A glutamate stands out, long and negatively charged, among the short valine and threonine side chains on one side of FN3con. This synthetic fibronectin type III domain is the target for a 93-residue minibinder. All structures and binding outcomes here are computational predictions, and none has been measured.

Target sequence: MHHHHHHLVPRGSPSPPGNLRVTDVTSTSVTLSWEPPPGPITGYRVEYREAGGEWKEVTVPGSETSYTVTGLKPGTEYEFRVRAVNGAGEGPPSSVSVTT

Starting binder: MRLYIIEFLPMRPGGEDDKGFLLRITPEDDPDDARYMALTDREARRFRRYARDGSRYDARELRRIFRAVAAEDDDPDAARRYNAFLRSILRRR

Computed backbone of the complex, before any changes:
């Protein structure tokens, strides 16, 4: 029954990035910063949208803990999500909302 | 009833740009539901007349603060932006 233990399987998906926060906002950009979750991280997915809008995404190298999203509309509410990615897959997001 | 924490954060902590602040409002009972609005230096000074950094306010007090700041700003676009932000904070649940 227990012969399918995970001793030959990579670690599970990463935890969410820690301490996701906003460090800069202009009328058209938002800078996010976070802390890597435990374990090796190969990348991050940064997802964003206007409230009620479609999600857009970018991929950020795992060596980075900050990213600036540009091309945003002024005076507009955006939701941002950051997920960590490792060899096993991507994890759940950390989220913040920002009005430019 | 429900209390909200107001904070004024300098943009880019540790960075060189100081052209504004982030207004962060967080429900006391849900610290993961913080909302941010960027303020110019002028707007931050106006908000600071009515709200203290790190202090707690209920919904009526928040409405009063935002209304007072909007009245000083004589800018209908700013008032619209403040109202939208406040509505997002005070939404049900």
């Amino acid at each position: 029954m227990h012969h399918h233990h995970h001793h030959l399987v990579p670690r599970g998906s990463p935890s969410p990035p820690g301490n996701l926060r906003v460090t800069d906002v202009t009328s058209t950009s938002v800078t996010l910063s976070w802390e890597p979750p435990p374990g090796p991280i190969t990348g991050y997915r940064v997802e964003y949208r206007e409230a009620g809008g479609e999600w857009k995404e970018v991929t950020v190298p795992g060596s980075e803990t900050s990213y600036t999203v540009t091309g945003l509309k002024p005076g507009t509410e955006y939701e941002f999500r950051v997920r960590a990615v490792n060899g096993a897959g991507e994890g759940p997001p950390s989220s913040v909302s920002v009005t430019t | 009833m429900r209390l909200y924490i107001i904070e004024f954060l300098p943009m880019r902590p540790g960075g060189e740009d100081d052209k504004g602040f982030l207004l962060r409002i967080t429900p006391e009972d849900d610290p993961d539901d913080a909302r941010y609005m960027a303020l110019t230096d002028r707007e931050a000074r106006r908000f600071r007349r009515y709200a203290r950094d790190g202090s707690r306010y209920d919904a009526r007090e928040l409405r009063r603060i935002f209304r007072a700041v909007a009245a000083e700003d004589d800018d209908p676009d700013a008032a619209r932006r403040y109202n939208a932000f406040l509505r997002s904070i005070l939404r049900r649940r």

Each step makes one or two replacements in the binder and is compared with the working design, the best so far. The first working design is the starting binder, which the modelling cannot place reliably on the target.

## Step 1: position 38

Problem: What does Ala38→Ile do in the binder's third strand?

Solution: It ranks lower and is dropped. Neither version has a dependable placement on the target, so contacts cannot explain the effect of the larger, branched side chain.

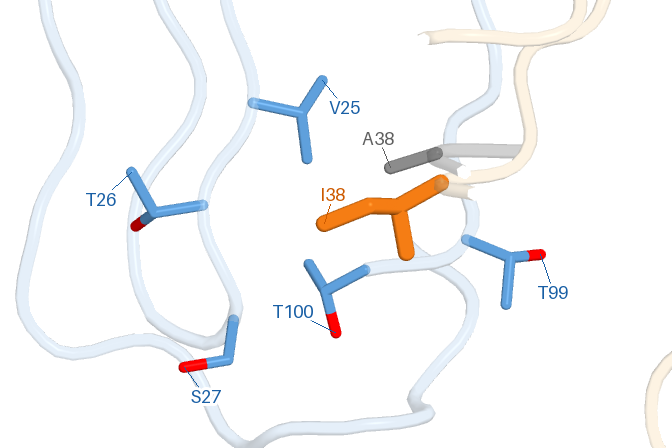
Ala38→Ile is shown with target Val25, Thr26, Ser27, Thr99 and Thr100, with the old side chain gray, the new one orange and target residues blue. These views use one predicted model apiece and draw its polar contacts as dashes; the text counts only contacts that most of the models share.

## Step 2: positions 34 and 73

Problem: How does the binder fare with two loop replacements, Ala34→Leu + Asp73→Glu?

Solution: The pair is predicted to boost binding and enters the working design. The binder now has a defined placement, with Leu34 resting against target Val96 and forming a backbone-to-backbone hydrogen bond with target Ser97. Glu73 makes no consistent contact. Leucine suits a nonpolar neighbour like valine, but the gain belongs to the pair because neither replacement is tested alone.

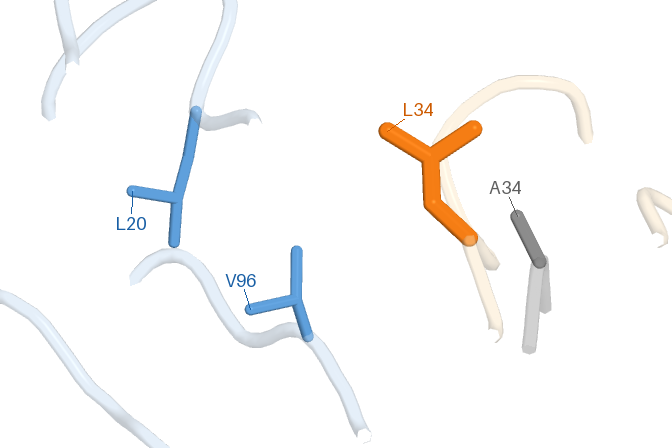
Ala34→Leu is shown with target Leu20 and Val96.

## Step 3: position 37

Problem: What follows from Met37→Asn in the third strand?

Solution: This replacement ranks lower, so methionine stays. Met37 lies against target Thr99, which the shorter, polar asparagine only grazes. Binder Arg81 also loses its hydrogen bond to the backbone of target Thr100. Methionine's flexible, nonpolar chain may cover the threonine's methyl group better.

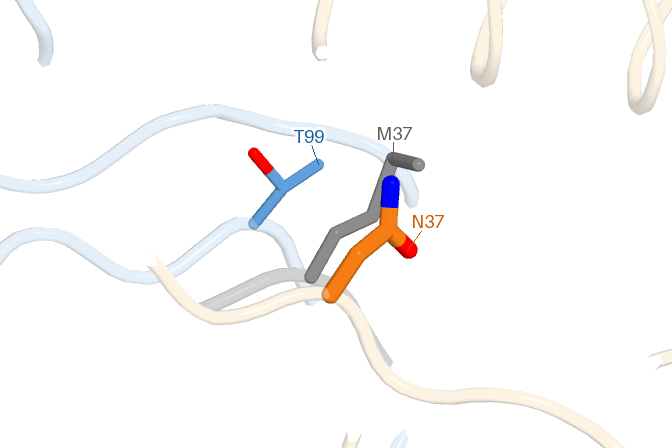
Met37→Asn is shown with target Thr99.

## Step 4: position 34

Problem: What happens with Leu34→Phe in the loop before the third strand?

Solution: It is predicted to diminish binding sharply and is discarded. Leucine contacts target Val96 and Ser97, whereas with phenylalanine the binder has no reliable placement. Both side chains are hydrophobic, so shape is the likely issue: a broad, rigid ring may not fit where leucine does.

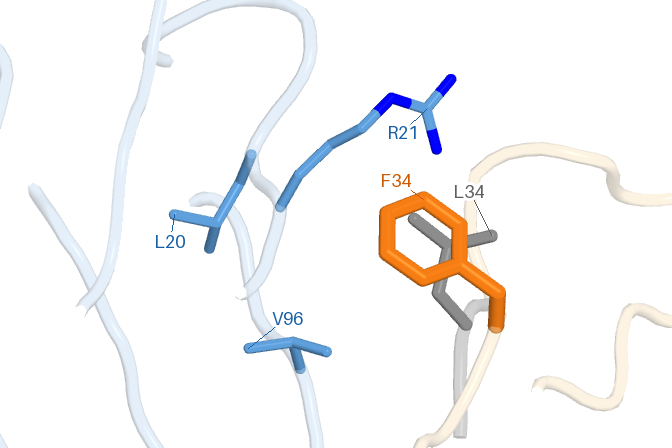
Leu34→Phe is shown with target Leu20, Arg21 and Val96.

## Step 5: position 37

Problem: How does Met37→Ala compare with the working design?

Solution: It ranks far lower and is not kept. Alanine removes most of the side chain that meets target Thr99, and the whole binding arrangement becomes uncertain. Together with the asparagine result, this suggests a need for nonpolar length, whether to reach the target or to support the binder's own fold.

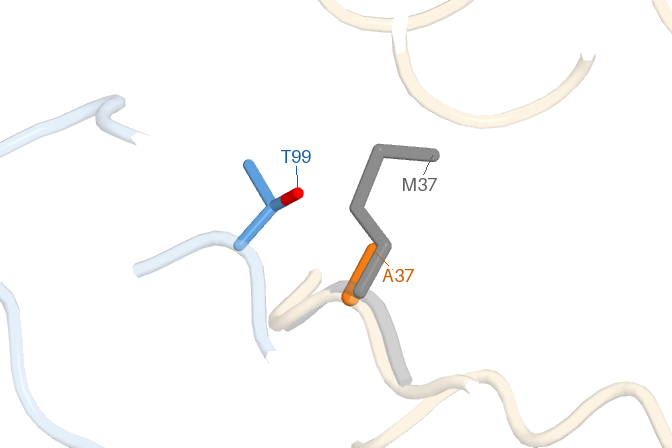
Met37→Ala is shown with target Thr99.

## Step 6: position 84

Problem: What is the effect of Ala84→Ile in the binder's third helix?

Solution: A large boost in binding is predicted, and Ile84 joins the working design. Alanine makes no lasting contact, while isoleucine reaches target Thr99. Threonine has a methyl group as well as a hydroxyl, so the added hydrocarbon plausibly buries nonpolar surface that alanine leaves uncovered.

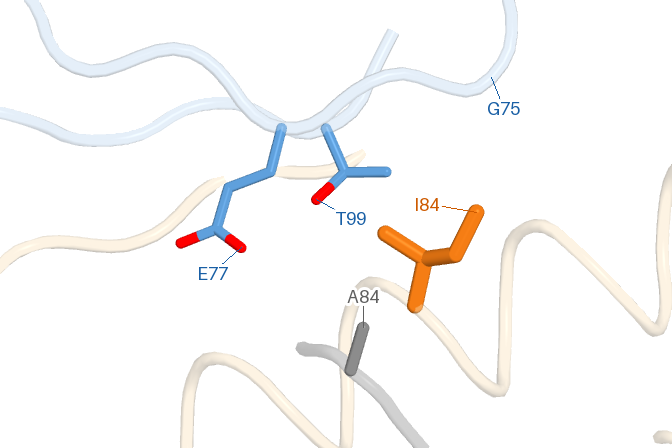
Ala84→Ile is shown with target Gly75, Glu77 and Thr99.

## Step 7: positions 34 and 36

Problem: What comes of Leu34→Ala + Tyr36→Ala?

Solution: The pair ranks far lower and is dropped, leaving no trustworthy model of the complex. In the working design, Leu34 meets target Val96, while Tyr36 lies against target Arg21, Val22, Val96 and Val98. The tyrosine's side chain hydrogen-bonds to the backbone of Val22, and its own backbone pairs with target Ser97 and Thr99. Two alanines probably strip away much of this patch, though their separate costs are unknown.

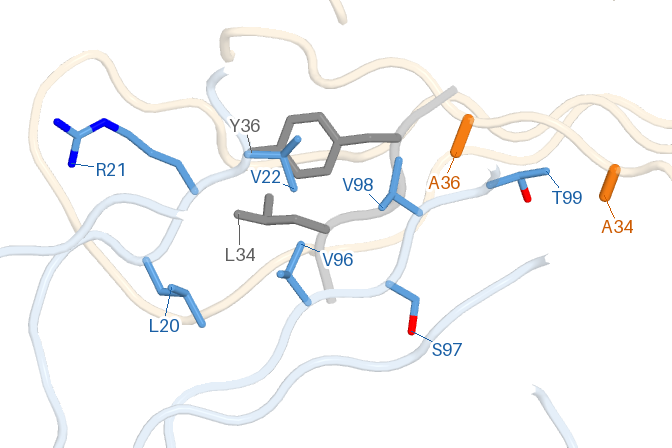
Leu34→Ala + Tyr36→Ala is shown with target residues including Arg21, Val22, Val96 and Val98.

## Step 8: position 88

Problem: How does the design respond to Ser88→His in the third helix?

Solution: Predicted binding diminishes greatly, and serine is retained. Ser88 sits against target Glu77. Histidine keeps that contact and adds a hydrogen bond to the glutamate, while binder Met11 gains contact with target Val25. These gains do not explain the loss, and they show that more contacts need not mean a higher rank.

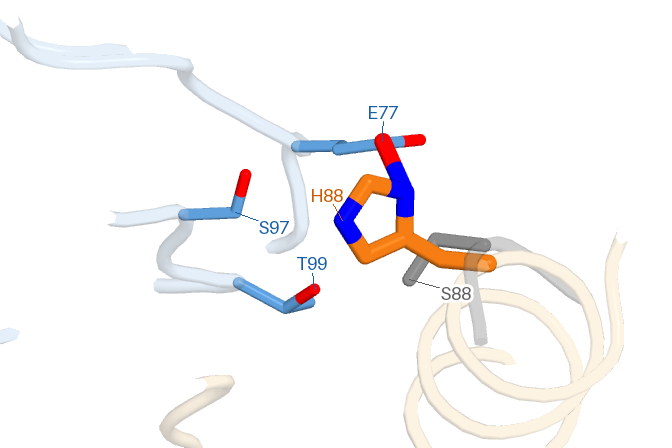
Ser88→His is shown with target Glu77, Ser97 and Thr99.

## Step 9: position 36

Problem: What does Tyr36→Phe do in the third strand?

Solution: It ranks far lower, so tyrosine stays. The binder can no longer be placed with confidence, although the only difference is one hydroxyl group. That group hydrogen-bonds to the backbone of target Val22, and it probably fixes the ring in position among the target's valines.

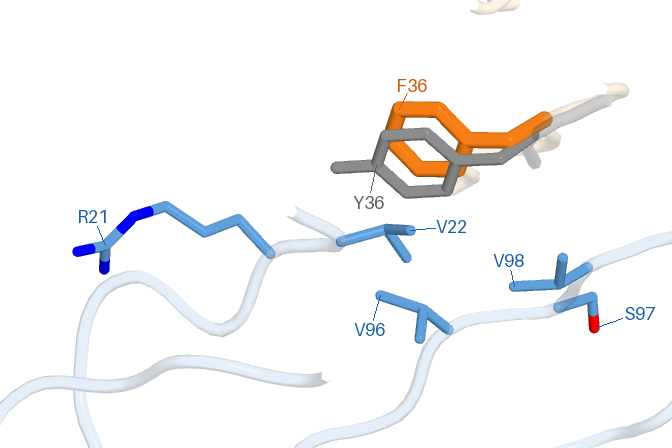
Tyr36→Phe is shown with target Arg21, Val22, Val96, Ser97 and Val98.

## Step 10: positions 35 and 91

Problem: What is the result of Arg35→Lys + Arg91→Gln?

Solution: Together they are predicted to diminish binding and are set aside. Arg35, in the third strand, forms a salt bridge with target Glu77 and rests on target Ser97. Lysine keeps only the Ser97 contact. The loop residue Arg91 brushes Glu77, but glutamine makes no regular contact. Arginine's reach and broad charged tip seem suited to this glutamate, though either replacement could account for the loss.

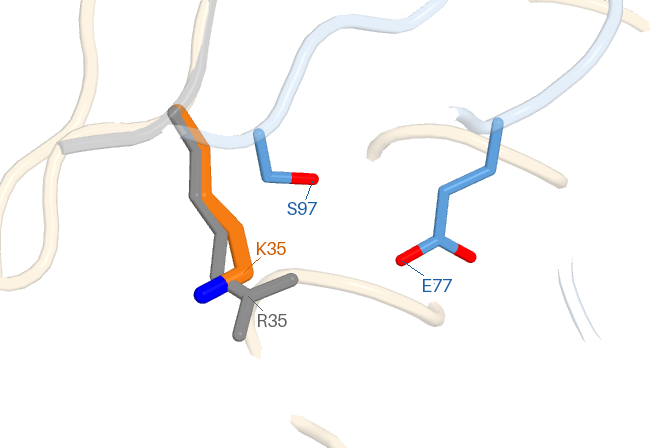
Arg35→Lys is shown with target Glu77 and Ser97.

## Step 11: position 81

Problem: Where does Arg81→Tyr, in the third helix, leave the design?

Solution: It ranks far lower and is rejected. Arginine hydrogen-bonds to the backbone of target Thr100, whereas tyrosine only skims target Gly75. Binder Leu22, Phe85 and Ser88 lose their contacts with target Thr23, Thr99 and Glu77, respectively, although binder Met11 gains one with target Val25. These scattered changes suggest that the long, flexible arginine helps hold the binder in position.

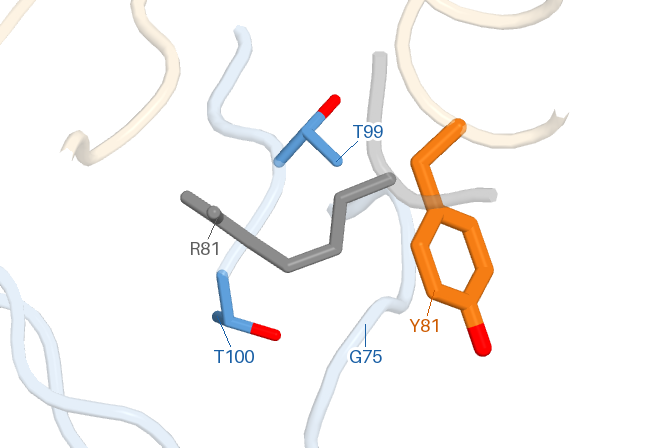
Arg81→Tyr is shown with target Gly75, Thr99 and Thr100.

## Step 12: positions 12 and 36

Problem: How does Arg12→Ala + Tyr36→Trp turn out?

Solution: The pair is predicted to diminish binding steeply and is not adopted. No dependable placement remains. The loop residue Arg12 has only a glancing contact with target Thr23, while Tyr36 has many contacts. Tryptophan is bulkier and, like phenylalanine and alanine, lacks the hydroxyl that reaches target Val22. That makes it the likelier cause, but this step does not separate the two.

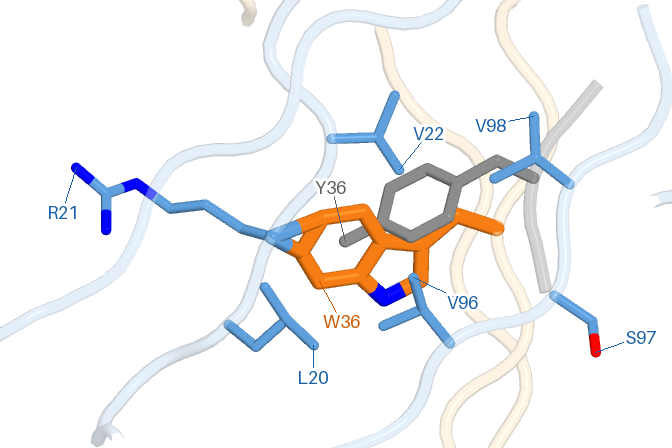
Tyr36→Trp is shown with target residues including Arg21, Val22, Val96 and Val98.

## Step 13: position 85

Problem: What does Phe85→Tyr change in the third helix?

Solution: The design ranks about the same, and phenylalanine is retained. Either ring lies against target Thr99, and the added hydroxyl finds no hydrogen bond to the target. Unlike at binder position 36, the hydroxyl seems to matter little here.

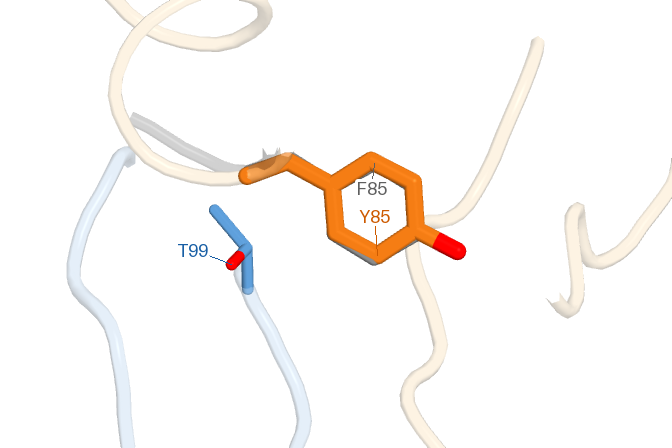
Phe85→Tyr is shown with target Thr99.

## Step 14: positions 11 and 37

Problem: What happens with Met11→Thr + Met37→Asn?

Solution: This combination ranks far lower and is dropped. The loop residue Met11 rests against target Asp24, while the shorter threonine only brushes Asp24 and its neighbour Thr23. Met37 by now touches target Thr99 only lightly, as does asparagine.

Binder Ala38 gains a backbone hydrogen bond with Thr99, but binder Leu22 loses its contact with Thr23, and binder Arg81 its bond to target Thr100. Asn37 alone also breaks that bond and ranks lower in step 3, so Thr11 cannot take all the blame.

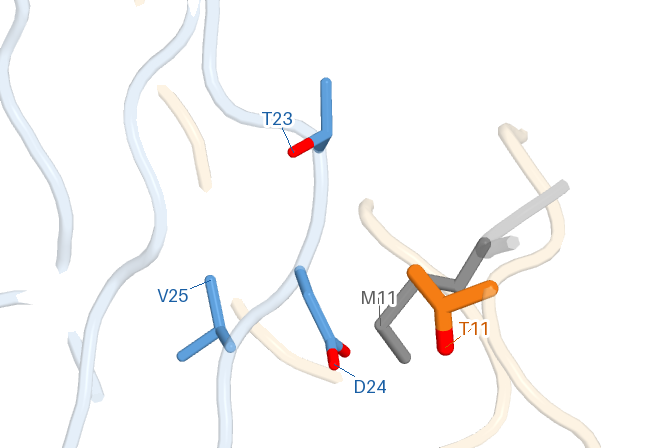
Met11→Thr is shown with target Thr23, Asp24 and Val25.

## Step 15: position 38

Problem: How does Ala38→Val fare in the third strand?

Solution: It is predicted to diminish binding substantially, so alanine stays. Both side chains meet target Val25, but with valine, binder Leu22 loses contact with target Thr23. Branching may crowd a space that one methyl group already fills. This would also fit the isoleucine result in step 1, although that model is uncertain.

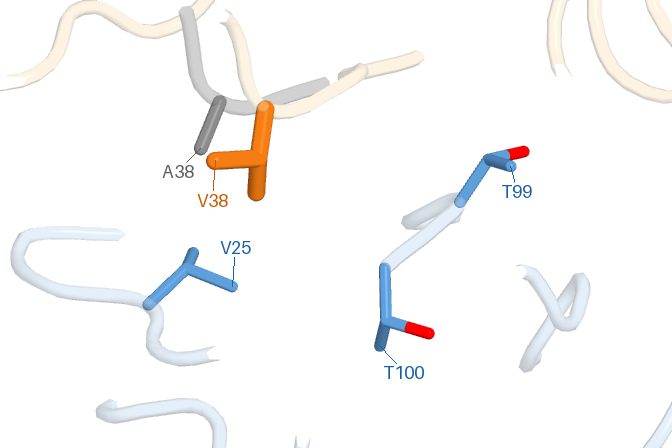
Ala38→Val is shown with target Val25, Thr99 and Thr100.

## Step 16: positions 11 and 12

Problem: What follows from the adjacent loop replacements Met11→Pro + Arg12→Asn?

Solution: The design ranks far lower, and both are discarded. Met11's contact with target Asp24 and Arg12's light touch on target Thr23 disappear, and neither new residue engages the target consistently. Shorter side chains may fail to span the gap, and proline may reshape the loop, but the two contributions cannot be separated.

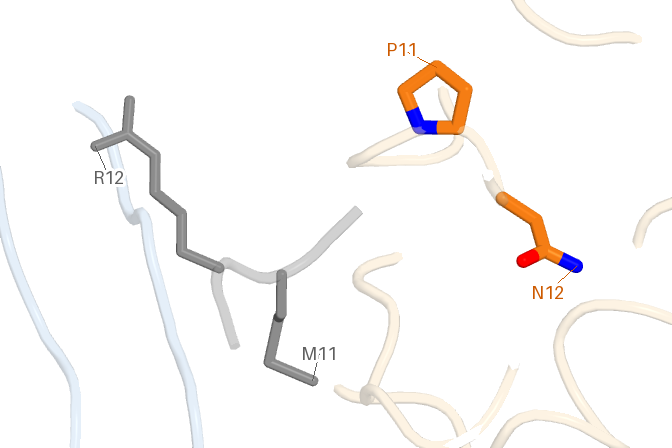
Met11→Pro + Arg12→Asn is shown with the old binder laid onto the new pose and no target residue close enough to draw.

## Step 17: position 19

Problem: What does Lys19→Phe do in the binder's second strand?

Solution: It is predicted to boost binding, and Phe19 becomes part of the working design. Lysine has no stable contact with the target, while phenylalanine settles against target Thr26. As with Ile84, a nonpolar side chain meets a threonine, and the ring probably covers its methyl group better than a mobile, charged chain can.

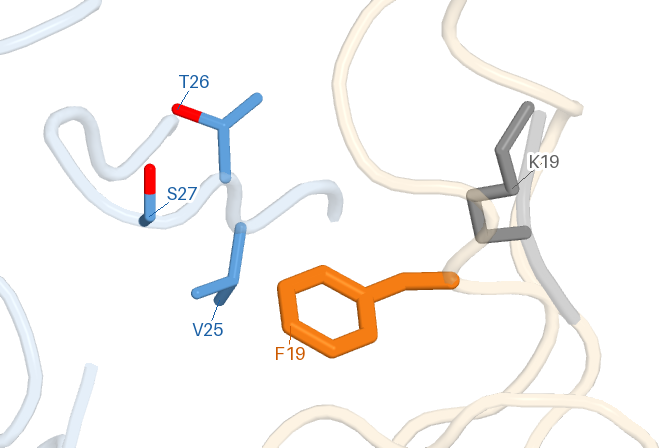
Lys19→Phe is shown with target Val25, Thr26 and Ser27.

## Step 18: position 32

Problem: What is the effect of the loop replacement Asp32→Phe?

Solution: Predicted binding is essentially unchanged, so aspartate remains. Both residues only graze target Ser95. Binder Tyr36 loses its contact with target Val98, at no evident cost. A hydrophobic ring seems to add little when it has almost nothing to rest on.

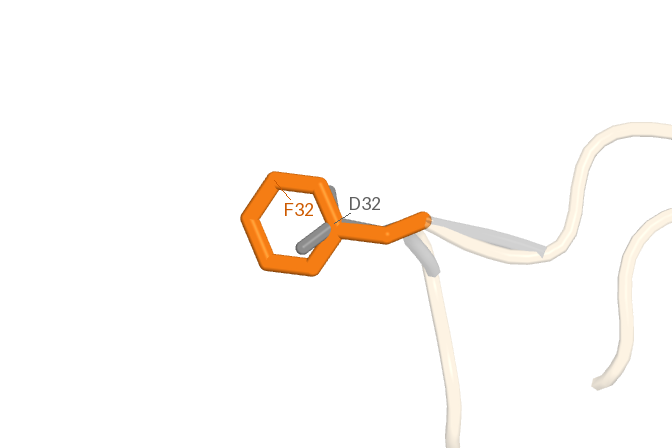
Asp32→Phe is shown with no target residue close enough to draw.

## What the predictions favor

The best design overall carries Lys19→Phe + Ala34→Leu + Asp73→Glu + Ala84→Ile. It ranks far higher than the start and has a confidently predicted interface.

Final binder: MRLYIIEFLPMRPGGEDDFGFLLRITPEDDPDDLRYMALTDREARRFRRYARDGSRYDARELRRIFRAVAAEEDDPDAARRYNIFLRSILRRR

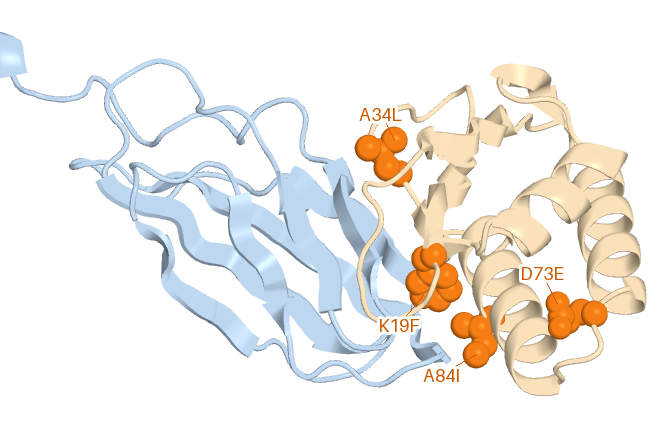
The whole final complex is shown with the target pale blue, the binder pale orange and the side chains that differ from the start as orange spheres.

The predictions favor a binder that pairs its backbone with target Ser97 and Thr99 through positions 34 and 36. Position 36 calls for tyrosine, with its ring among target Val22, Val96 and Val98 and its hydroxyl bonded to the Val22 backbone. Position 34 suits leucine against Val96.

Target threonines favor nonpolar partners: binder Ile84 and an aromatic ring at position 85 for Thr99, and binder Phe19 for Thr26. Methionine is preferred at binder position 37, even though its direct contact fades, and small alanine at position 38 beside target Val25. Binder Met11 meets target Asp24, Leu22 covers target Val22, Thr23 and Val25, and Asp17 hydrogen-bonds to target Ser27, though none of these three is tested alone.

Arginines supply polar anchors. In the final model, binder Arg35 and Arg91 form salt bridges with target Glu77, beside the small binder Ser88, and binder Arg81 bonds to the backbone of target Thr100.

The predictions argue against added bulk at binder positions 34, 38 and 88, shortening Met37, and giving up Arg81 or the Tyr36 hydroxyl. Larger nonpolar side chains are favored where they reach uncovered target surface, and are best avoided where the fit already appears close.